The target is an NlpC/P60 domain-containing protein from bacteria.

Target sequence: MTDFLRQLPLRFFEVPYEGSQIPAGDYGLGRGANCQRYAYAVLAYFGVVLPPFRSSDLWSDRVHTKKVEGGFEPLDLMLFGPNDSAYGAHVGLWTGQDGVLHLAKSVGVPAIWSLEQFAERPEYRRLIGAKRVRSLPGK

Starting nanobody, numbered sequentially along the chain: QVQLVESGGGLVQSGDSLRLSCTASGRVGRIILMGWYRQAPGKRRELVADINFRGSTNYADSVKGRFTISRDNTKDTVYLQMNSLKPEDTAVYYCNADIRGERGGYWGKGTQVTVSS

The predicted pose of the binder on its target:
């Protein structure tokens, strides 16, 4: 998925942040989303339905995802936090063009941030790592 | 492809100073965040200090006022000046770096710091 942003419907860029809308069910976005629900809903739109992982469960998962050991690829799940612990980590998606699509409370709507923009925020300054879904289609 | 090499650890007495350094080598892209974690035997690894690409620093509460992180003009080397060392600072100190366009979480092999009372 070298340019999934162009394939993503406009409504995915208008989702309000709602902290209570955690990953669950069909990953509907009609009542907003937290960062994890949003990232998983984008994956679901492209045909990959993940279990409703919390960030630490996502990080430890070996069944549906693998840790990225090389360069990032589009739709890699990016985890950020104030340190190297995955507990409570913020989750976004690598765009493939030096940016991360994410939905954060402080922004309120989906945004594309560079890694530098995350590092400027105390809550996001550490890139913990990335997870790649195992069942994504090829190009 | 990136290697982080720590140096400057050792055995010192309470109240002494040490200076750690960490140099990134290999295909080093732009370094976004670089810093130090430490792990004492039987404890979880904890953040000590880091410095981002703009020079903004962050410190664990336990080291504020005693430790200073800095980086040189090349952005490939960071230093940790550790003053007024205490026995509780005894740990393996690990360098860590986030690099643009690379996986995050490059780690050094660590350097031992031991502070006797």
């Amino acid at each position: 998925m070298t340019d999934f942003l162009r394939q993503l419907p406009l409504r995915f860029f208008e989702v309000p942040y709602e902290g209570s809308q955690i990953p669950a069910g069909d990953y509907g976005l009609g009542r907003g989303a937290n960062c994890q629900r949003y990232a998983y809903a984008v994956l679901a739109y492209f045909g990959v339905v993940l279990p409703p992982f919390r960030s630490s469960d996502l990080w430890s998962d070996r069944v549906h995802t693998k840790k990225v050991e090389g360069g990032f690829e589009p739709l890699d799940l990016m985890l950020f936090g104030p340190n190297d612990s995955a507990y409570g980590a913020h989750v976004g998606l690598w765009t493939g063009q030096d940016g991360v699509l994410h939905l954060a409370k402080s922004v309120g709507v989906p945004a594309i941030w560079s890694l530098e923009q995350f590092a400027e925020r105390p809550e996001y300054r550490r890139l913990i790592g990335a997870k790649r879904v195992r069942s994504l289609p090829g190009k | 492809q990136v290697q982080l090499v720590e140096s400057g650890g050792g055995l010192v007495q309470s109240g002494d100073s040490l200076r750690l350094s960490c140099t990134a080598s290999g295909r080093v892209g732009r370094i976004i965040l670089m810093g130090w974690y430490r792990q004492a035997p039987g404890k979880r690894r904890e953040l000590v200090a880091d410095i981002n690409f703009r020079g903004s620093t962050n410190y664990a509460d336990s080291v504020k006022g005693r430790f200073t992180i800095s980086r040189d003009n090349t952005k490939d080397t960071v230093y940790l000046q550790m003053n007024s060392l205490k026995p509780e600072d005894t740990a393996v100190y690990y360098c860590n770096a986030d690099i643009r366009g690379e996986r995050g979480g490059y780690w050094g092999k660590g350097t031992q710091v031991t502070v006797s009372s």

All structures and binding outcomes here are computed predictions, not measurements.

Trial 1. In the binder, CDR2 residue Phe53 rests against target Glu116 and Glu120, while CDR3 residue Gly104 grazes target Phe72 and Leu127. Is the variant with Phe53→Tyr and Gly104→Tyr predicted to bind more strongly?

Result: No, predicted binding is far weaker, and the starting nanobody remains the working design. No reliable pose emerges, so contacts cannot explain the loss.

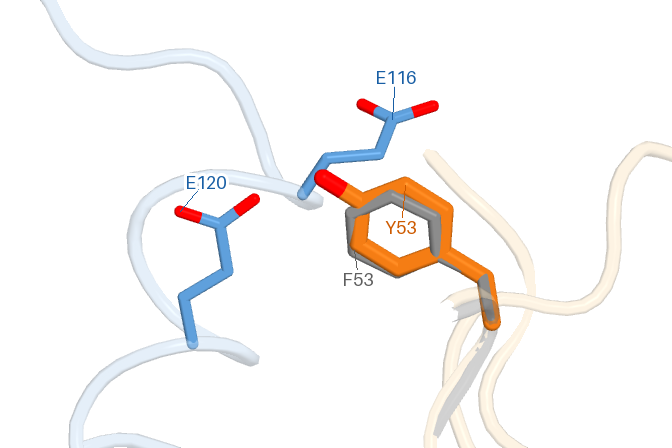
Phe53→Tyr overlaid on the earlier pose, with the old side chain gray, the new one orange, and target Glu116 and Glu120 blue. The close-ups each come from a single predicted structure, whose polar contacts are dashed; the text goes by what most predictions agree on, which may be fewer bonds.

Trial 2. Binder Asn96 hydrogen-bonds to target Arg126. Binder Asp98 forms a salt bridge with that arginine, touches target Leu127 and hydrogen-bonds to its backbone. Weaker or stronger: the binder with Asn96→Arg and Asp98→Arg?

Result: Far weaker in the prediction, so neither is kept. The binding mode is uncertain, but two added positive charges could plausibly repel target Arg126.

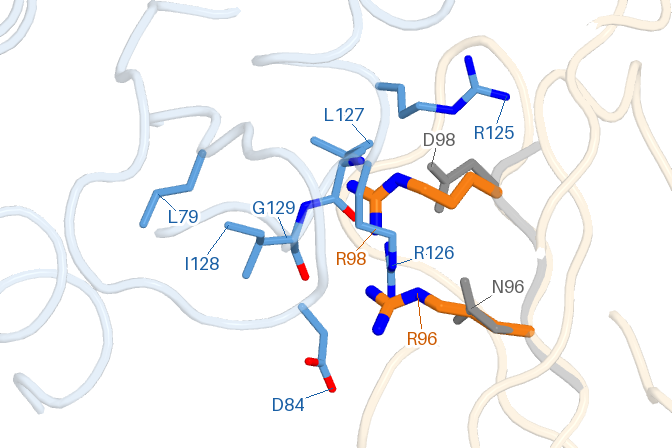
Asn96→Arg and Asp98→Arg overlaid on the earlier pose, near target Arg126 and Leu127.

Trial 3. In CDR3, binder Gly101 has no lasting target contact, and Gly104 only brushes target Phe72 and Leu127. Is this binder improved by Gly101→Gln and Gly104→Arg?

Result: It appears not; predicted binding worsens, and both are dropped. Without a dependable pose, the cause stays open.

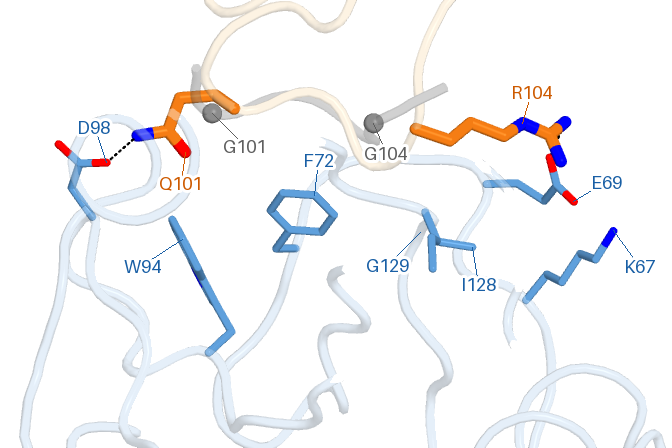
Gly101→Gln and Gly104→Arg, with target Glu69, Phe72 and Asp98.

Trial 4. Binder Asp98 engages target Arg126 and Leu127 on a strand, while binder Arg103 lies against target loop residue Glu69. Should I expect Asp98→Ile and Arg103→Ile to boost binding?

Result: No, expect a steep decline; the working design stands. No trustworthy pose is found, though isoleucine's inability to make side-chain hydrogen bonds may matter beside these polar groups.

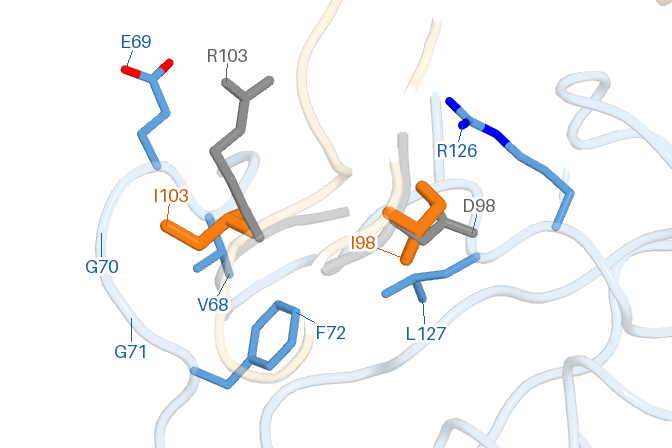
Asp98→Ile and Arg103→Ile, with target Glu69, Arg126 and Leu127.

Trial 5. Binder Asp98 pairs with target Arg126, and binder Arg100 with target Asp98 and Glu116. Binder Gly104 hardly reaches target Phe72 and Leu127. How would binding shift if the binder took on Asp98→Asn, Arg100→Leu and Gly104→Tyr?

Result: It is predicted to strengthen, and all three enter the working design. Binder Tyr104 settles against target Phe72, Leu115 and Leu127, while binder Asn98 keeps the hydrogen bond to the Leu127 backbone. Binder Leu100 skims target Asp98 and Leu115, and binder Arg30 gains contact with target Glu116. Covering the hydrophobic patch may outweigh the lost salt bridges, though no single substitution can be credited.

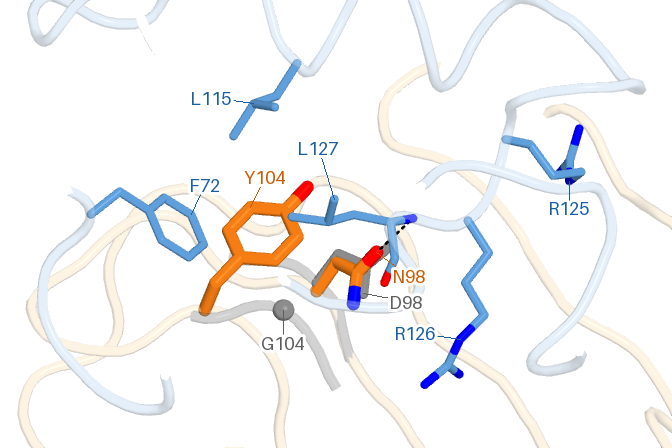
Gly104→Tyr and Asp98→Asn, with target Phe72, Leu115, Arg126 and Leu127.

Trial 6. Binder Phe53 lies on target helix residues Glu116, Ala119 and Glu120. Binder Arg103 forms a salt bridge with target Glu69 and hydrogen-bonds to its backbone. Is it correct to say that the variant with Phe53→Lys and Arg103→Pro outperforms the working design?

Result: Incorrect; it is predicted to underperform badly and is discarded. It cannot be placed reliably, but lost aromatic packing or a proline-constrained CDR3 could contribute.

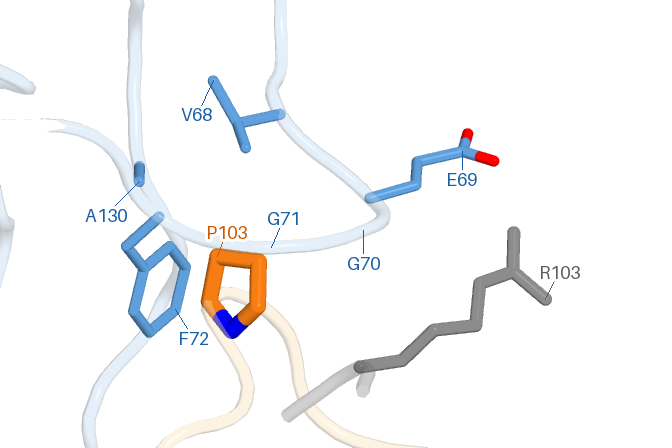
Arg103→Pro overlaid on the earlier pose, near target Glu69, Gly70 and Gly71.

Trial 7. Binder Phe53 contacts the target helix, binder Asn58 leans on target Arg125, and binder Asn98 hydrogen-bonds to the backbone of target Leu127. Is the variant with Phe53→Leu, Asn58→Thr and Asn98→Arg predicted to bind more strongly?

Result: No, it is predicted to bind far more weakly, and none is retained. The pose is unresolved; as in trial 2, arginine at binder position 98 may be repelled by target Arg126.

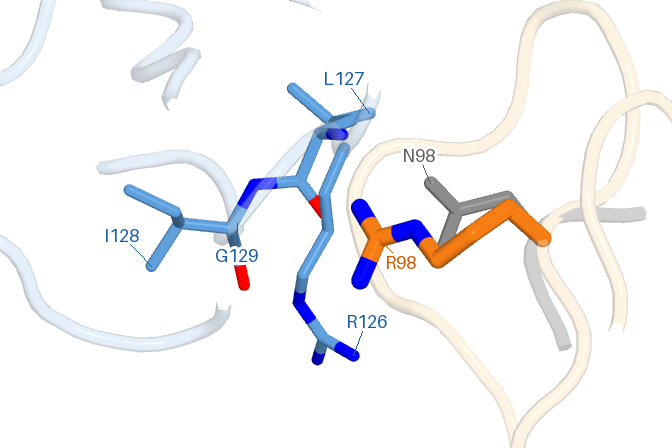
Asn98→Arg overlaid on the earlier pose, near target Arg126 and Leu127.

Trial 8. Binder Ile32, in CDR1, touches target Glu116, and binder Tyr104 covers target Phe72, Leu115 and Leu127. Weaker or stronger: the binder with Ile32→Lys and Tyr104→Leu?

Result: Much weaker, as computed, so the working design is unchanged. No convincing pose appears. Leucine may cover the patch less well than a ring, or lysine's charge may be costly to bury.

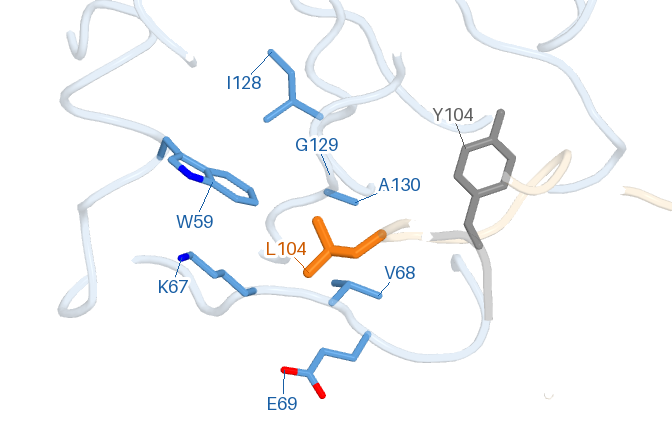
Tyr104→Leu overlaid on the earlier pose, near target Glu69, Ile128 and Gly129.

Trial 9. Binder Phe53 sits against target Glu116, Ala119 and Glu120, while binder Glu102 shares a backbone-to-backbone hydrogen bond with target Gly71. Is this binder improved by Phe53→Tyr and Glu102→Arg?

Result: It appears so; predicted binding improves, and both carry forward. Binder Tyr53 still touches both glutamates and adds a hydrogen bond to target Glu120, while binder Arg102 preserves the backbone bond. Binder Arg30 trades target Glu116 for a salt bridge with target Asp98, and binder Ile32 and Leu100 reach target Leu115 and Phe72, respectively. Binder Arg54 and Arg103 lose some packing.

The new hydroxyl may help, as may a positive charge near acidic target residues. Tyr53 and Tyr104 also appear together in trial 1, so their value seems to depend on the surrounding binder sequence.

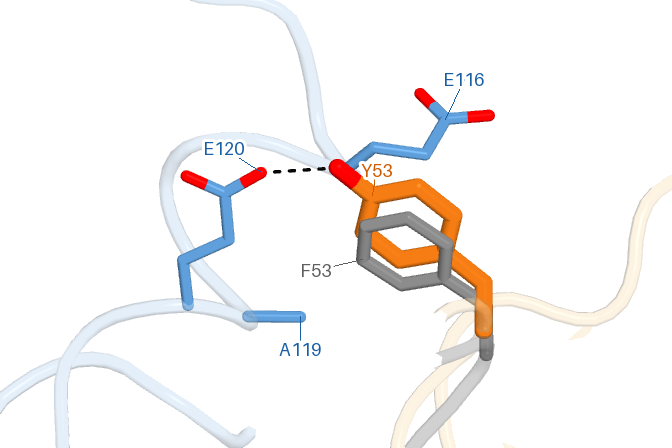
Phe53→Tyr, with target Glu116, Ala119 and Glu120.

Trial 10. In CDR2, binder Asn52 hydrogen-bonds to the backbone of target Ala119, and binder Arg54 forms a salt bridge with target Glu120. Should I expect Asn52→Arg and Arg54→Lys to boost binding?

Result: No, expect a large decline, and neither is adopted. The geometry is uncertain, but arginine may be too long to reproduce asparagine's backbone bond.

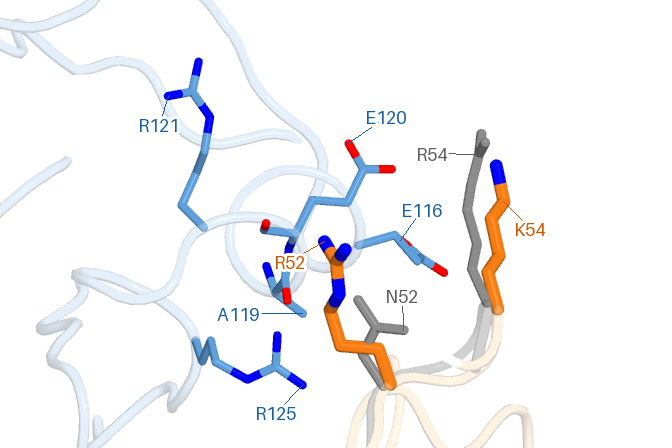
Asn52→Arg and Arg54→Lys overlaid on the earlier pose, near target Ala119 and Glu120.

Trial 11. Binder Asn52 holds the backbone of target Ala119, while binder Thr57 just brushes target Arg125. How would binding shift with Asn52→Gln and Thr57→Trp?

Result: It is predicted to weaken sharply, so both are set aside. No dependable pose results. Even one extra methylene at position 52 might misalign the hydrogen bond, or tryptophan might crowd the interface.

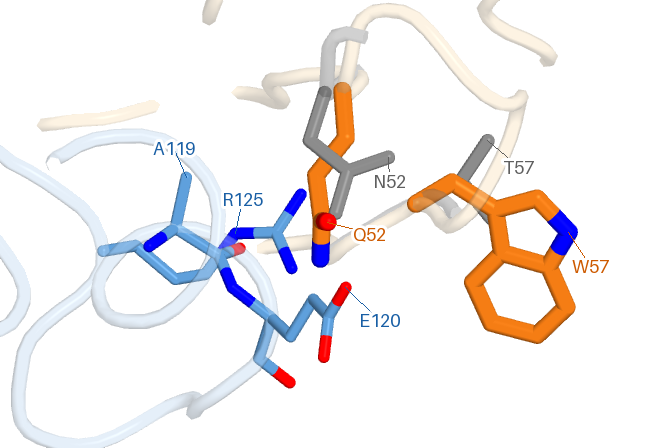
Asn52→Gln and Thr57→Trp overlaid on the earlier pose, near target Ala119 and Arg125.

Trial 12. Binder Tyr53 hydrogen-bonds to target Glu120, and binder Asn98 to the backbone of target Leu127. Is it correct to say that the variant with Tyr53→Phe and Asn98→Asp outperforms the working design?

Result: Incorrect; its predicted binding is far poorer, and the working design stays. Binder Phe53 keeps its packing but loses the hydrogen bond, while binder Asp98 keeps its backbone bond and regains the salt bridge with target Arg126. Binder Arg30 picks up target Glu116, but binder Leu100 leaves target Phe72 and binder Tyr104 stops resting on target Glu69. The salt bridge apparently cannot offset these losses.

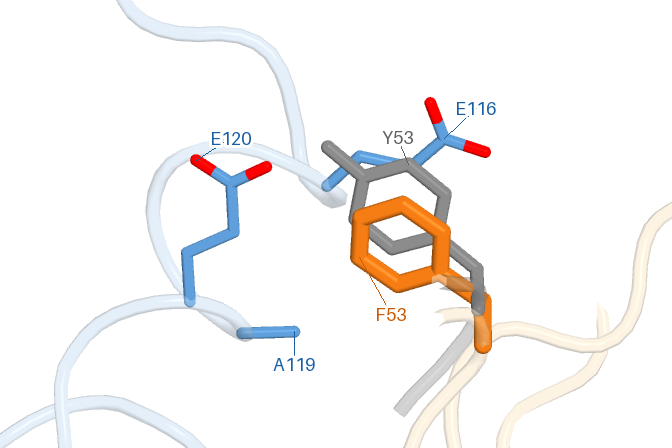
Tyr53→Phe, with target Glu116, Ala119 and Glu120.

Trial 13. Binder Arg54 pairs with target Glu120, and binder Leu100 nestles against target Phe72 and Leu115. Is the variant with Arg54→Gly and Leu100→Ala predicted to bind more strongly?

Result: No, modelled binding is far weaker, and both are rejected. Neither small residue keeps a steady target contact. Although binder Arg103 reaches target Gly70, binder Arg30 loses its salt bridge, binder Tyr37 its hydrogen bond to target Asp84, and binder Tyr53 its contact with target Glu116. Trimming these side chains seems to loosen the wider interface.

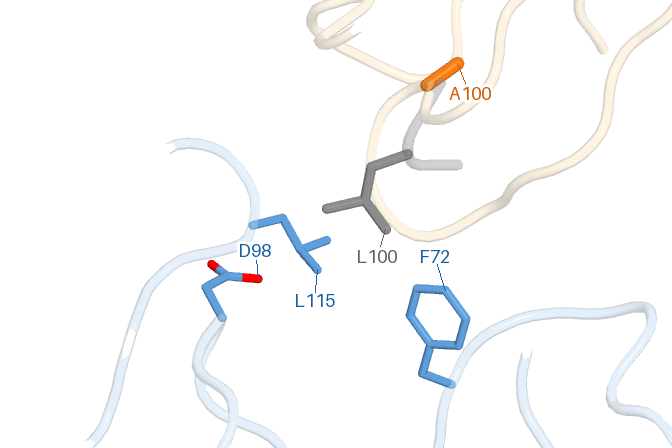
Leu100→Ala, with target Phe72, Asp98 and Leu115.

Trial 14. Binder Asn52 bonds to the backbone of target Ala119, and binder Arg103 makes a salt bridge with target Glu69. Should I expect Asn52→Tyr and Arg103→Lys to boost binding?

Result: No, expect a severe drop, so neither is kept. The pose is again unreliable. Every larger residue tried at binder position 52 accompanies a loss, suggesting limited room, although none is tested alone.

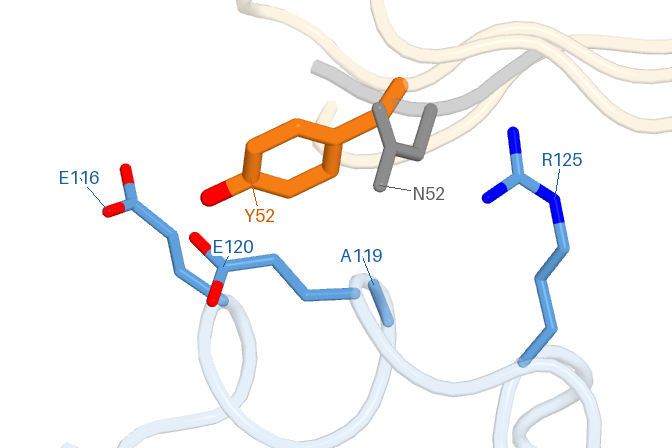
Asn52→Tyr, with target Ala119, Glu120 and Arg125.

Trial 15. Binder Val28, in CDR1, has no persistent target contact, while binder Arg103 pairs with target Glu69. How would binding shift if the binder took on Val28→Ile and Arg103→Asn?

Result: It is expected to strengthen, and both join the working design. Binder Ile28 makes no steady contact either, and binder Asn103 only grazes target Glu69 and Gly70. Binder Asn98 gains packing against target Leu127, while binder Tyr104 loses a backbone hydrogen bond with target Glu69. CDR3 may settle differently, but the contacts do not clearly explain the gain.

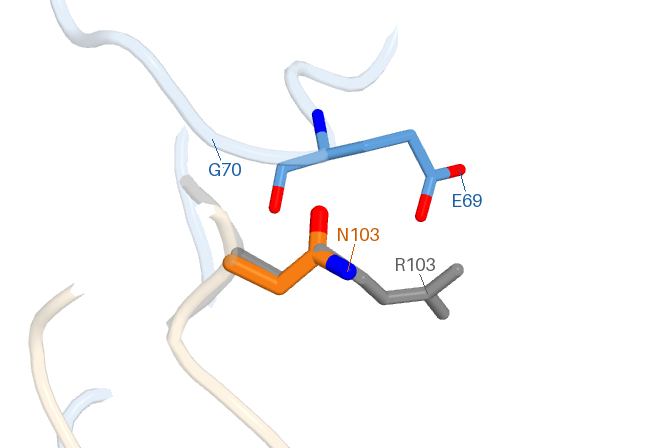
Arg103→Asn, with target Glu69 and Gly70.

Trial 16. Binder Tyr53 still hydrogen-bonds to target Glu120, and binder Asn98 now both touches target Leu127 and bonds to its backbone. In this setting, should I expect Tyr53→Phe and Asn98→Asp to boost binding?

Result: No, expect another large decline; both are dropped. Binder Asp98 recovers the salt bridge with target Arg126 but loses packing against target Leu127. Binder Phe53 lacks the hydrogen bond, and binder Tyr104 leaves target Gly129. The repeat supports the tyrosine and asparagine as a pair, without showing which matters more.

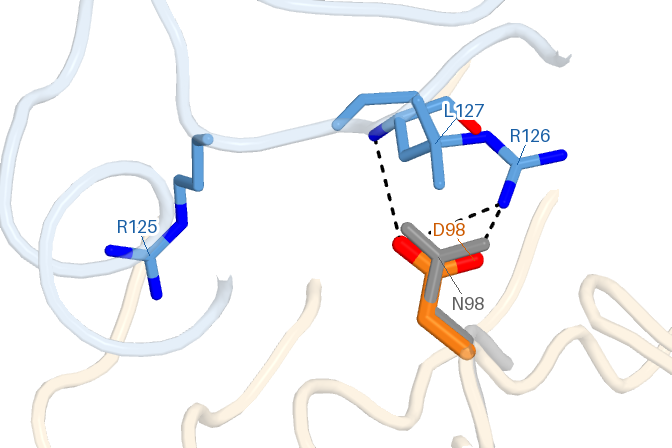
Asn98→Asp, with target Arg125, Arg126 and Leu127.

The best design comes from trial 15 and is predicted to bind far better than the starting nanobody. It carries Val28→Ile, Phe53→Tyr, Asp98→Asn, Arg100→Leu, Glu102→Arg, Arg103→Asn and Gly104→Tyr.

Final sequence: QVQLVESGGGLVQSGDSLRLSCTASGRIGRIILMGWYRQAPGKRRELVADINYRGSTNYADSVKGRFTISRDNTKDTVYLQMNSLKPEDTAVYYCNANILGRNYGYWGKGTQVTVSS

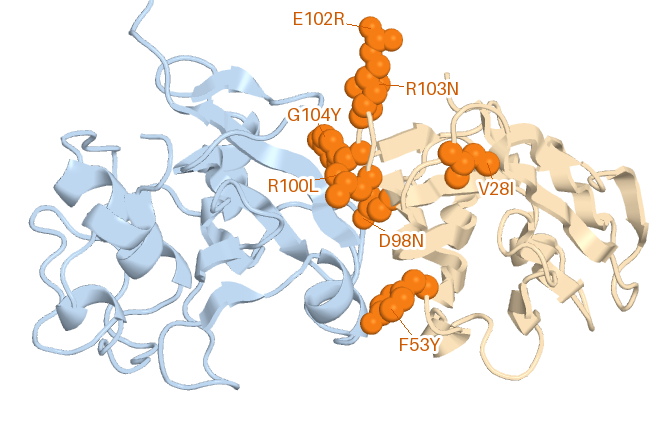
The final complex, with the target pale blue, the binder pale orange, and side chains that differ from the start as orange spheres.

Against this target, the predictions favor substantial hydrophobic side chains in CDR3, with binder Leu100 and Tyr104 covering the patch formed by target Phe72, Leu115 and Leu127. They also favor compact, neutral hydrogen-bonding residues facing the target backbone: binder Asn98 at target Leu127, and binder Asn52 at target Ala119. Along the helix, binder Tyr53 supplies both a ring for packing and a hydroxyl for target Glu120.

Retained contacts complete the modelled interface. Binder Arg30, Arg45 and Asp50 form salt bridges with target Asp98, Asp84 and Arg125, respectively. Binder Tyr37 and Asn96 hydrogen-bond to target Asp84 and Arg126, and binder Ile32 rests on target Leu115 and Glu116.

The predictions disfavor variants that enlarge binder position 52, place arginine at 98, shrink 54 and 100 together, or restore Phe53 and Asp98 together. Since every trial combines substitutions, these preferences apply most safely to combinations. Overall, hydrophobic coverage and well-placed hydrogen bonds appear to be a better guide here than the number of salt bridges.